The target is archaeal translation initiation factor 5A: MSKKVVEVKSLKVGKYVIIDDEPSKIMNISTSSPGKHGSAKARIEAIGIFDNQKRSIVKPVDAKIEIPIIDKRTAQVLAIMGDDVQLMDLETYETFETPIPEDLKDKIAEGSEVEYITTMGKNKLMRVK

The starting design is a 63-residue minibinder: MSLEEIMRETELVASGRKRLLVIPSPHSEAEKLAEEIRRRFPSVRVLRFEMKGFTVLVVLKKQ

Here is the predicted structure of the unmutated complex.
Amino acid sequence: MSKKVVEVKSLKVGKYVIIDDEPSKIMNISTSSPGKHGSAKARIEAIGIFDNQKRSIVKPVDAKIEIPIIDKRTAQVLAIMGDDVQLMDLETYETFETPIPEDLKDKIAEGSEVEYITTMGKNKLMRVK
Amino acid sequence: MSLEEIMRETELVASGRKRLLVIPSPHSEAEKLAEEIRRRFPSVRVLRFEMKGFTVLVVLKKQ
Repeated sequence: MSKKVVEVKSLKVGKYVIIDDEPSKIMNISTSSPGKHGSAKARIEAIGIFDNQKRSIVKPVDAKIEIPIIDKRTAQVLAIMGDDVQLMDLETYETFETPIPEDLKDKIAEGSEVEYITTMGKNKLMRVK
Repeated sequence: MSLEEIMRETELVASGRKRLLVIPSPHSEAEKLAEEIRRRFPSVRVLRFEMKGFTVLVVLKKQ
């Protein structure tokens, strides 16, 4: 499985959570104070890693929630092919093709080392090193 | 890959039937192989990337 369960109170902005079966980066966490006898609640706002859609969820801070297992990896750019790039993972030497994010198009070149993440069977190019 | 397979796959790149070819090669053989590919298929370009234990050649059709 490419998921694990943690307590909501352990989540931090900039980390990842699964909402509606989509791995999402946490952009904001706001916590409400309970009344005298209630539990604090957290509102988690996140953006999907692959679809860029906003998502939110409200849960008690002691509740459980799924997070994706994220593997951060390094690759070499072998070729730039229009809006896509051919990468080779520097540890496994597996090659694959992935879209170039718009914010990286001016930075990426053949021979660049890049960081990408792999999670839940998908890859996302994250930055040029 | 045998040399014969490499040349057949390179022809597919040269003709536009294949977008690229990735060839892992021993360091000692890589530049000679790259030169042979360039000689036989002047319409392709060959990029070279050195890894720890081997070289990767990437064959693309020239722009």

The site lies mostly on the target's strands, with hydrophobic L78, A79, M81, M88 and Y93 among polar and acidic residues. Binder V22, F49 and V58 converge on target L78, while binder M51, F54 and V56 cover target M88 and Y93. Binder L20, L47 and L60 meet target M81, E110 and A79, respectively, and binder R19 and R45 form salt bridges with target E97 and E110. All structures here are modeled, so every effect on binding is a prediction, not a measurement. All replacements are in the binder.

For binding to the target, R45K/M51Y/K52G is predicted to be detrimental. Originally, R45 pairs with target E110, M51 lies against target M88 and Y93, and loop residue K52 grazes that tyrosine. The mutant cannot be placed reliably on the target, so contacts cannot identify the cause.

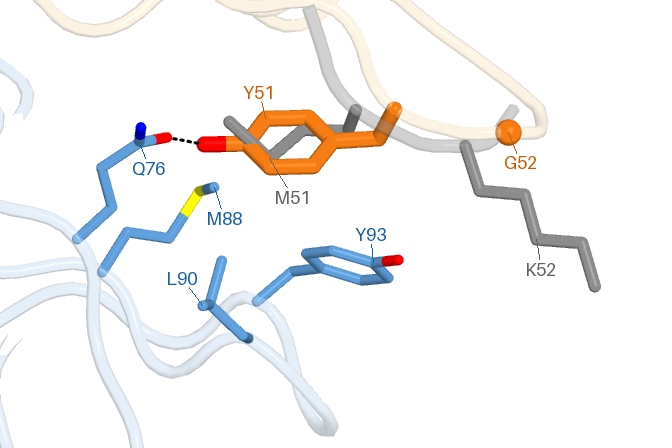
M51Y and K52G near target Q76, M88, L90 and Y93, with old side chains gray, new ones orange and target residues blue. The close-ups each come from a single predicted structure, whose polar contacts are dashed; some don't hold up in repeat predictions, and the text doesn't count them.

Owing to M51F, the modeled complex strengthens. On strand 2, phenylalanine keeps methionine's contacts with target M88 and Y93 and also reaches Q76 and L90. Its broad, nonpolar ring probably covers this patch more fully. This mutant becomes the best design so far.

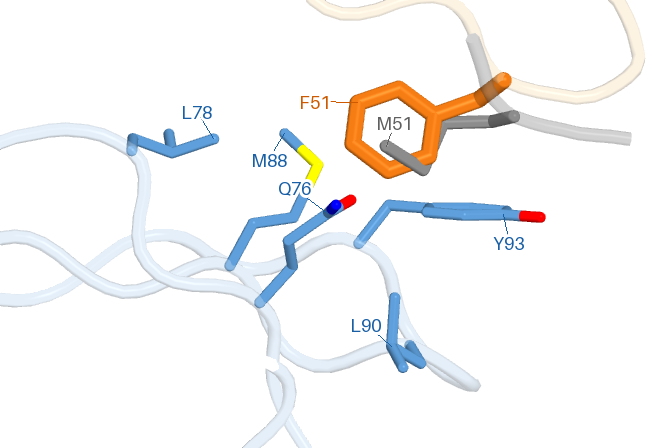
M51F among target Q76, L78, M88, L90 and Y93.

Given V58A, the mutant is expected to fall short of the best design so far. Valine on strand 3 rests against target L78, which alanine hardly reaches. Binder L20 and F49 gain contacts with target A79 and Q76, apparently without making up for the lost packing.

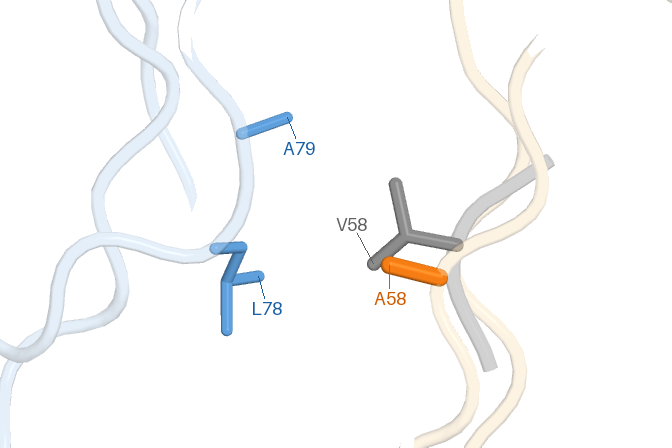
V58A beside target L78 and A79.

Here's the takeaway for V56A/V58A/L60V: predicted binding deteriorates. All three shorten strand 3 side chains. The alanines nearly lose target M88 and L78, and position 60 shifts from target A79 to M81. Binder F49 gains target Q76, but binder L20 leaves M81 and R19 loses a salt bridge to target D84. V58A is unfavorable alone, so the others' share is unclear.

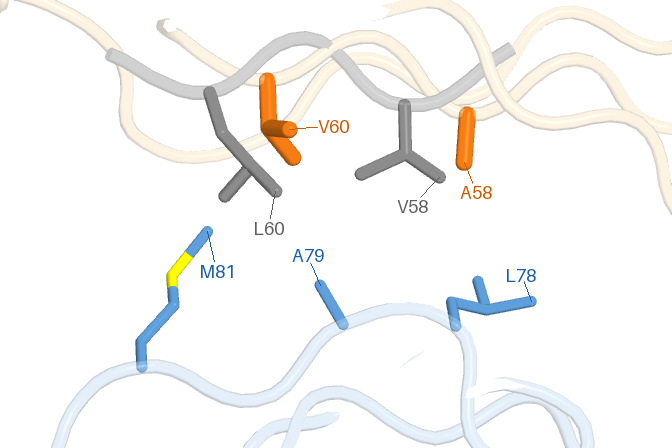
L60V and V58A with target L78, A79 and M81.

Introducing L47F into the binder decreases its predicted affinity. Leucine on strand 2 leans on target E110, whereas phenylalanine finds no lasting contact. The salt bridge from binder R45 to E110 also disappears, suggesting that the bulky ring disturbs this neighboring charge pair.

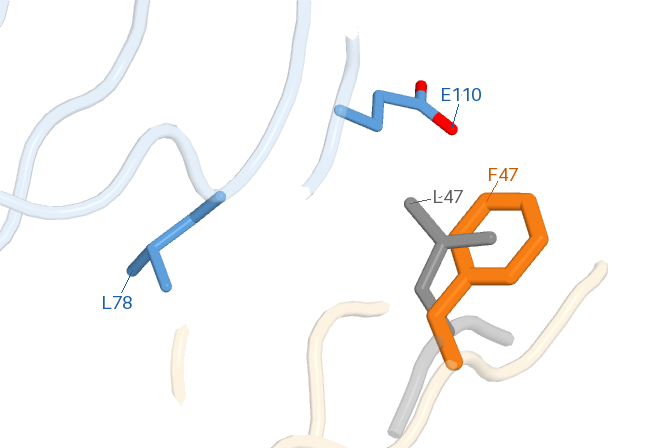
L47F near target L78 and E110.

For binding, S43A is predicted to be neutral. Neither serine nor alanine at this loop position keeps contact with the target, which fits the outcome. The best design so far still carries only M51F.

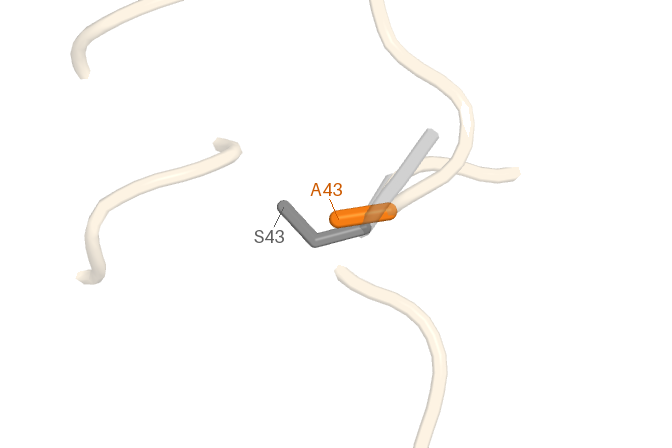
S43A, with no target residue close enough to draw.

Owing to F51L, the modeled complex weakens. Of the ring's target partners Q76, M88, L90 and Y93, leucine retains only M88, so hydrophobicity without reach seems insufficient. Binder R19 also loses its hydrogen bond to the target's M81 backbone and its salt bridge to D84.

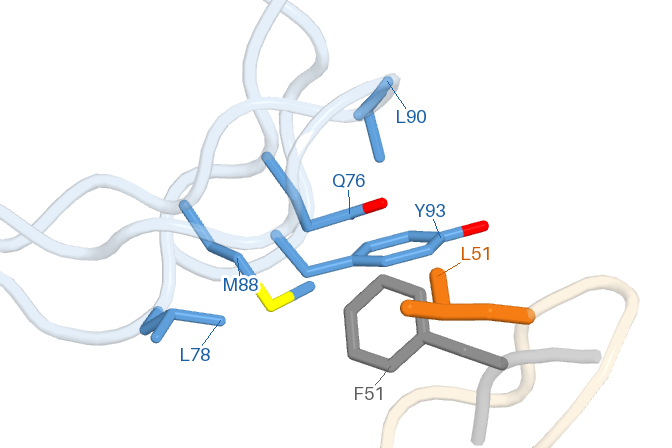
F51L among target Q76, L78, M88, L90 and Y93.

Given L20Y/L47H/F49M, the mutant is expected to fall far short of the best design so far. The old side chains span both strands 1 and 2: L20 meets target M81 and Q86, L47 meets E110, and F49 meets L78. The new ones may fit these surfaces poorly, but no dependable binding arrangement emerges to separate their effects.

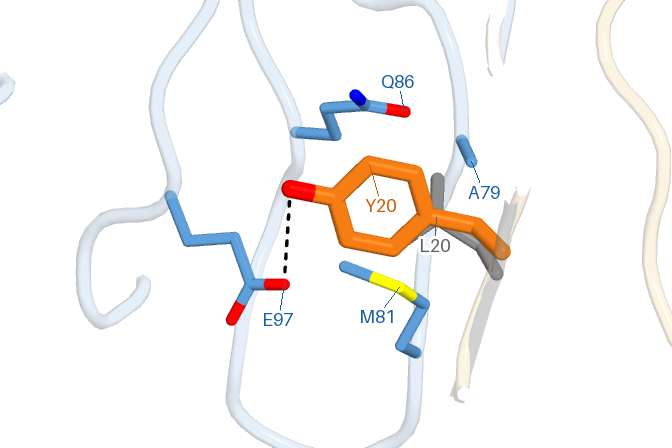
L20Y near target A79, M81, Q86 and E97.

The takeaway for L20T is that predicted binding holds steady. Threonine on strand 1 still touches target M81 and exchanges leucine's packing against target Q86 for a hydrogen bond. The polar interaction plausibly offsets the lost nonpolar surface. The replacement is not kept.

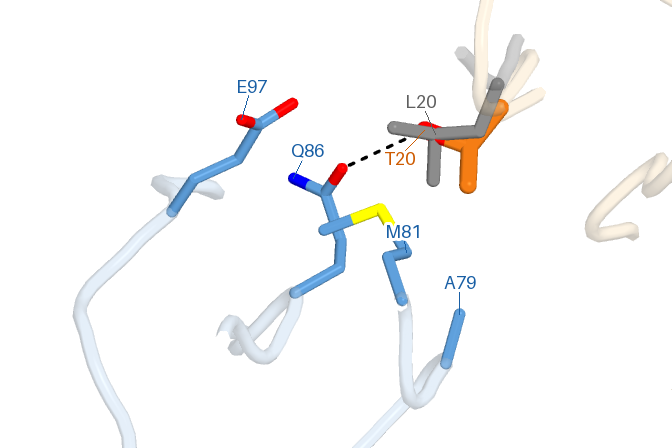
L20T near target A79, M81, Q86 and E97.

Introducing F54I/V56F/V58M sharply decreases predicted affinity. Beforehand, these strand 3 residues cover target Y93, M88 and L78. Removing one ring while enlarging both valines may spoil the fit between the surfaces, although the mutant's position is too uncertain to show how.

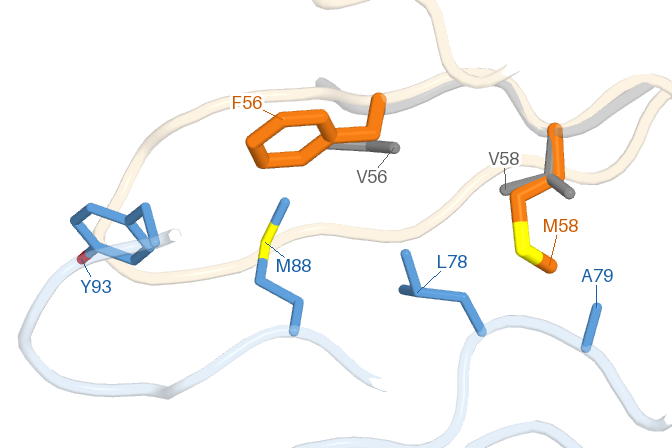
V58M and V56F, with the mutant laid onto the earlier design's pose, near target L78, A79, M88 and Y93.

For binding, R19K/F49Y/F54L is predicted to be detrimental. In the loop, lysine keeps arginine's salt bridge to target E97 but loses D84 and M81, perhaps because it offers fewer hydrogen-bonding directions. Binder Y49 stays against target L78 and adds a hydrogen bond to its backbone, while binder L54 keeps target Y93 but loses M88. Together, the losses appear to outweigh the new bond.

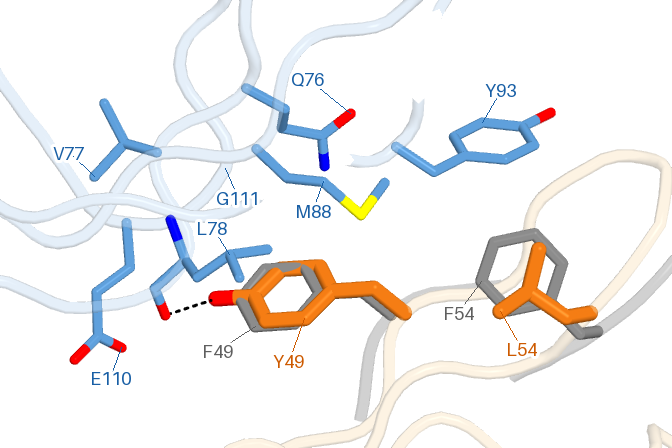
F49Y and F54L with target residues including L78, M88 and Y93.

Owing to T10S/L20V/K32A, the modeled complex strengthens. Positions 10 and 32 lie on the binder's helices and make no sustained target contact before or after. Valine at 20 retains target M81 but gives up Q86. These contacts do not explain the gain, and no single replacement can take the credit. All three join M51F in the best design so far.

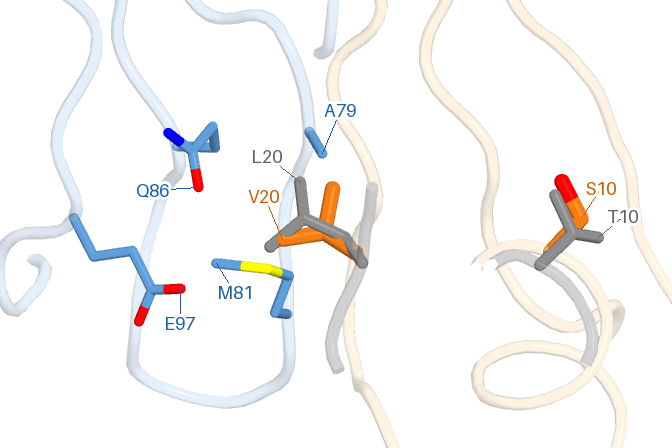
L20V and T10S, shown with target A79, M81, Q86 and E97.

Given V58A on this new background, the mutant is expected to bind less well than the best design so far. Alanine again only brushes target L78. Binder V56 now reaches that leucine, but seemingly cannot substitute for the methyl groups removed at 58.

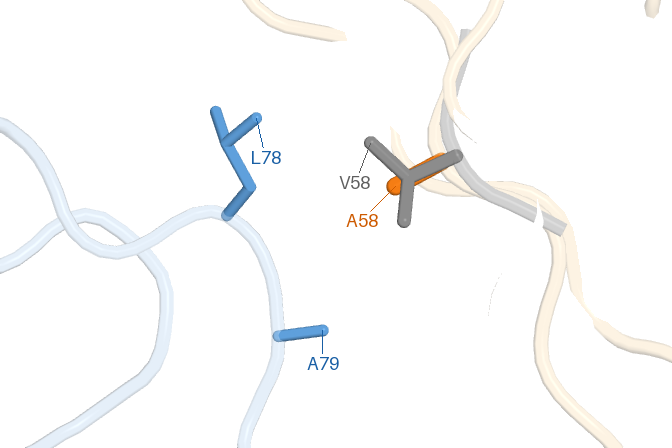
V58A beside target L78 and A79.

Here's the takeaway for R45I/F49L/F54I: predicted binding deteriorates greatly. The replacements remove the charge that pairs with target E110 and the rings that lie on target L78 and Y93. Losing both kinds of interaction is a plausible cause, but there is no trustworthy model of the new contacts.

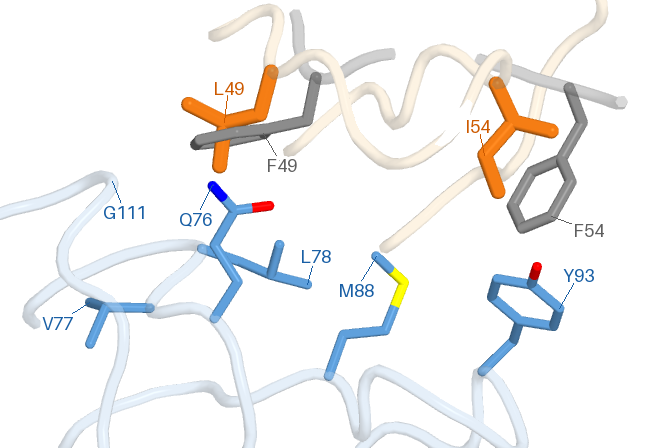
F49L and F54I with target residues including L78, M88 and Y93.

Introducing S43A/L47S/V56A increases predicted affinity. Position 43 remains out of contact, while the smaller S47 and A56 only skim target E110 and M88, where leucine and valine sat closely. Reduced contact does not explain an improvement, though it suggests that bulk is dispensable here. S43A alone is neutral on the earlier background, and the other two are not isolated. All three enter the best design so far.

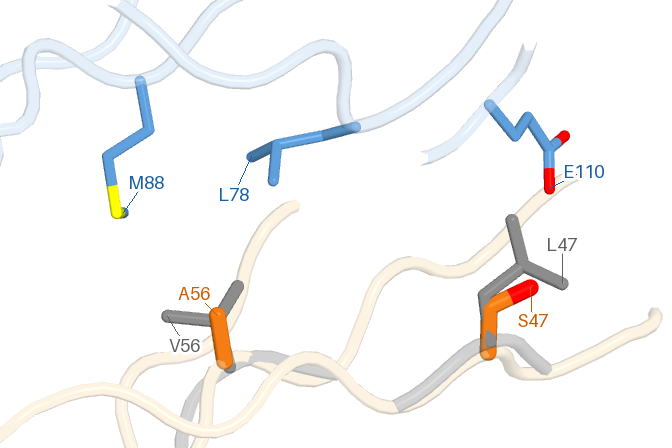
L47S and V56A with target L78, M88 and E110.

For binding, R19L/F49L/F51Y is predicted to be strongly detrimental. Leucine at 19 cannot form arginine's salt bridges to target D84 and E97, and leucine at 49 removes a ring from target L78. Tyrosine at 51 brings a hydroxyl to the largely nonpolar patch around target M88 and L90. Any of these could matter, since the mutant has no well-defined placement.

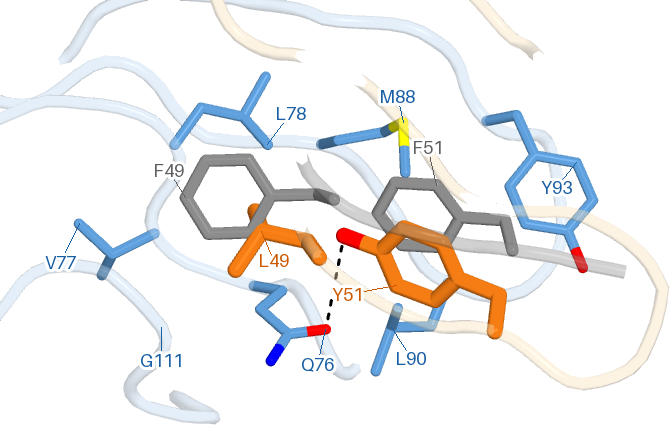
F51Y and F49L with target residues including Q76, L78, M88, L90 and Y93.

Owing to R19K/V20M/V58F, the modeled complex weakens greatly. In the best design so far, R19 engages target M81, D84 and E97, V20 touches M81 and Q86, and V58 sits on L78. Larger side chains may crowd the valine sites while lysine thins the polar network, but the new arrangement is too uncertain to confirm this.

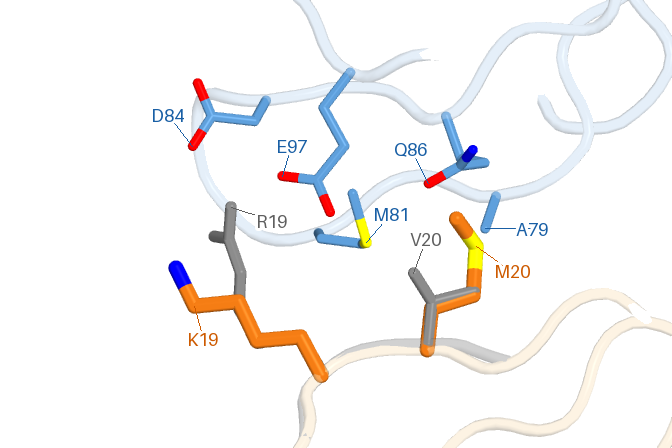
V20M and R19K, with the mutant laid onto the earlier design's pose, near target M81, D84, Q86 and E97.

Given V22L/F51M/K52E, the mutant is expected to fall short of the best design so far. On strand 1, L22 adds target T95 to its contacts with L78 and Q86, and binder E52 gains a backbone hydrogen bond to target Y93. However, methionine at 51 loses target Q76 and L78, and binder R19 loses its bond to the M81 backbone. Undoing the favorable M51F is a likely contributor.

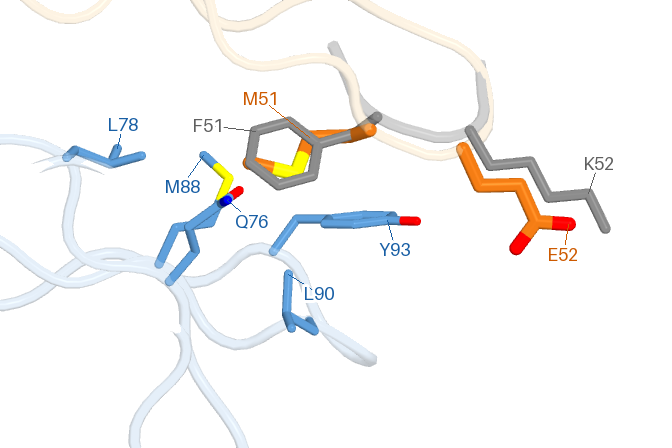
F51M and K52E with target Q76, L78, M88, L90 and Y93.

The takeaway for K52L is that predicted binding holds steady. Lysine and leucine both only graze target Y93 from this loop, so the side chain's charge seems to matter little. The replacement is not kept.

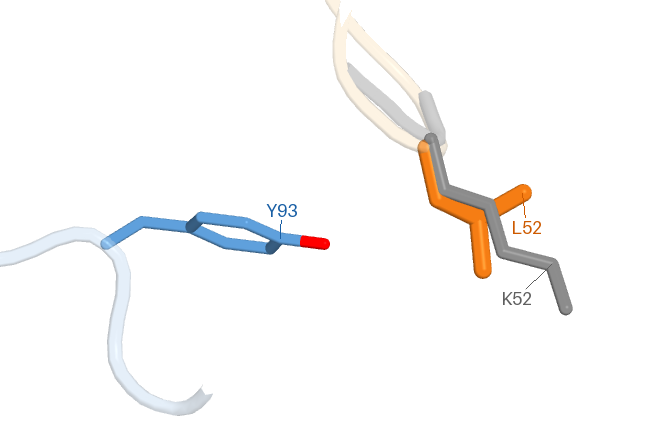
K52L beside target Y93.

The best design overall carries T10S/L20V/K32A/S43A/L47S/M51F/V56A and is predicted to bind far better than the start, with a confidently modeled interface: MSLEEIMRESELVASGRKRVLVIPSPHSEAEALAEEIRRRFPAVRVSRFEFKGFTALVVLKKQ

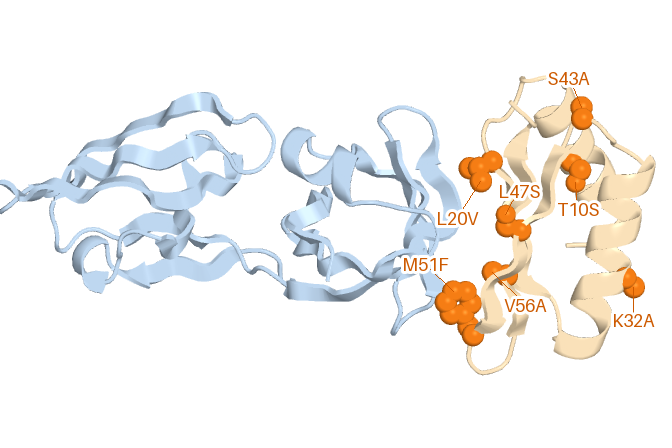
The final complex, with the target pale blue, the binder pale orange and side chains that differ from the start as orange spheres.

Against this target, the predictions favor a closely fitted hydrophobic center supported by arginines. The clearest preferences in the binder are phenylalanine at 51, spanning target Q76, L78, M88, L90 and Y93, and valine at 58, against target L78. Binder V22 and F49 also enclose L78, F54 covers target M88 and Y93, and L60 meets target A79. Binder R19 links target D84, E97 and the M81 backbone, and R45 pairs with target E110. Support for keeping these arginines and the rings at 49 and 54 comes from combined replacements, so it is less certain.

Binder position 20 accepts leucine, threonine or valine against target M81. Small side chains are tolerated at 47 and 56, and the single replacements at 43 and 52 make little difference. The predictions disfavor alanine at 58, leucine or methionine at 51, and phenylalanine at 47. They also disfavor the combinations that put tyrosine at 51, enlarge the interface valines, or remove the rings at 49 and 54.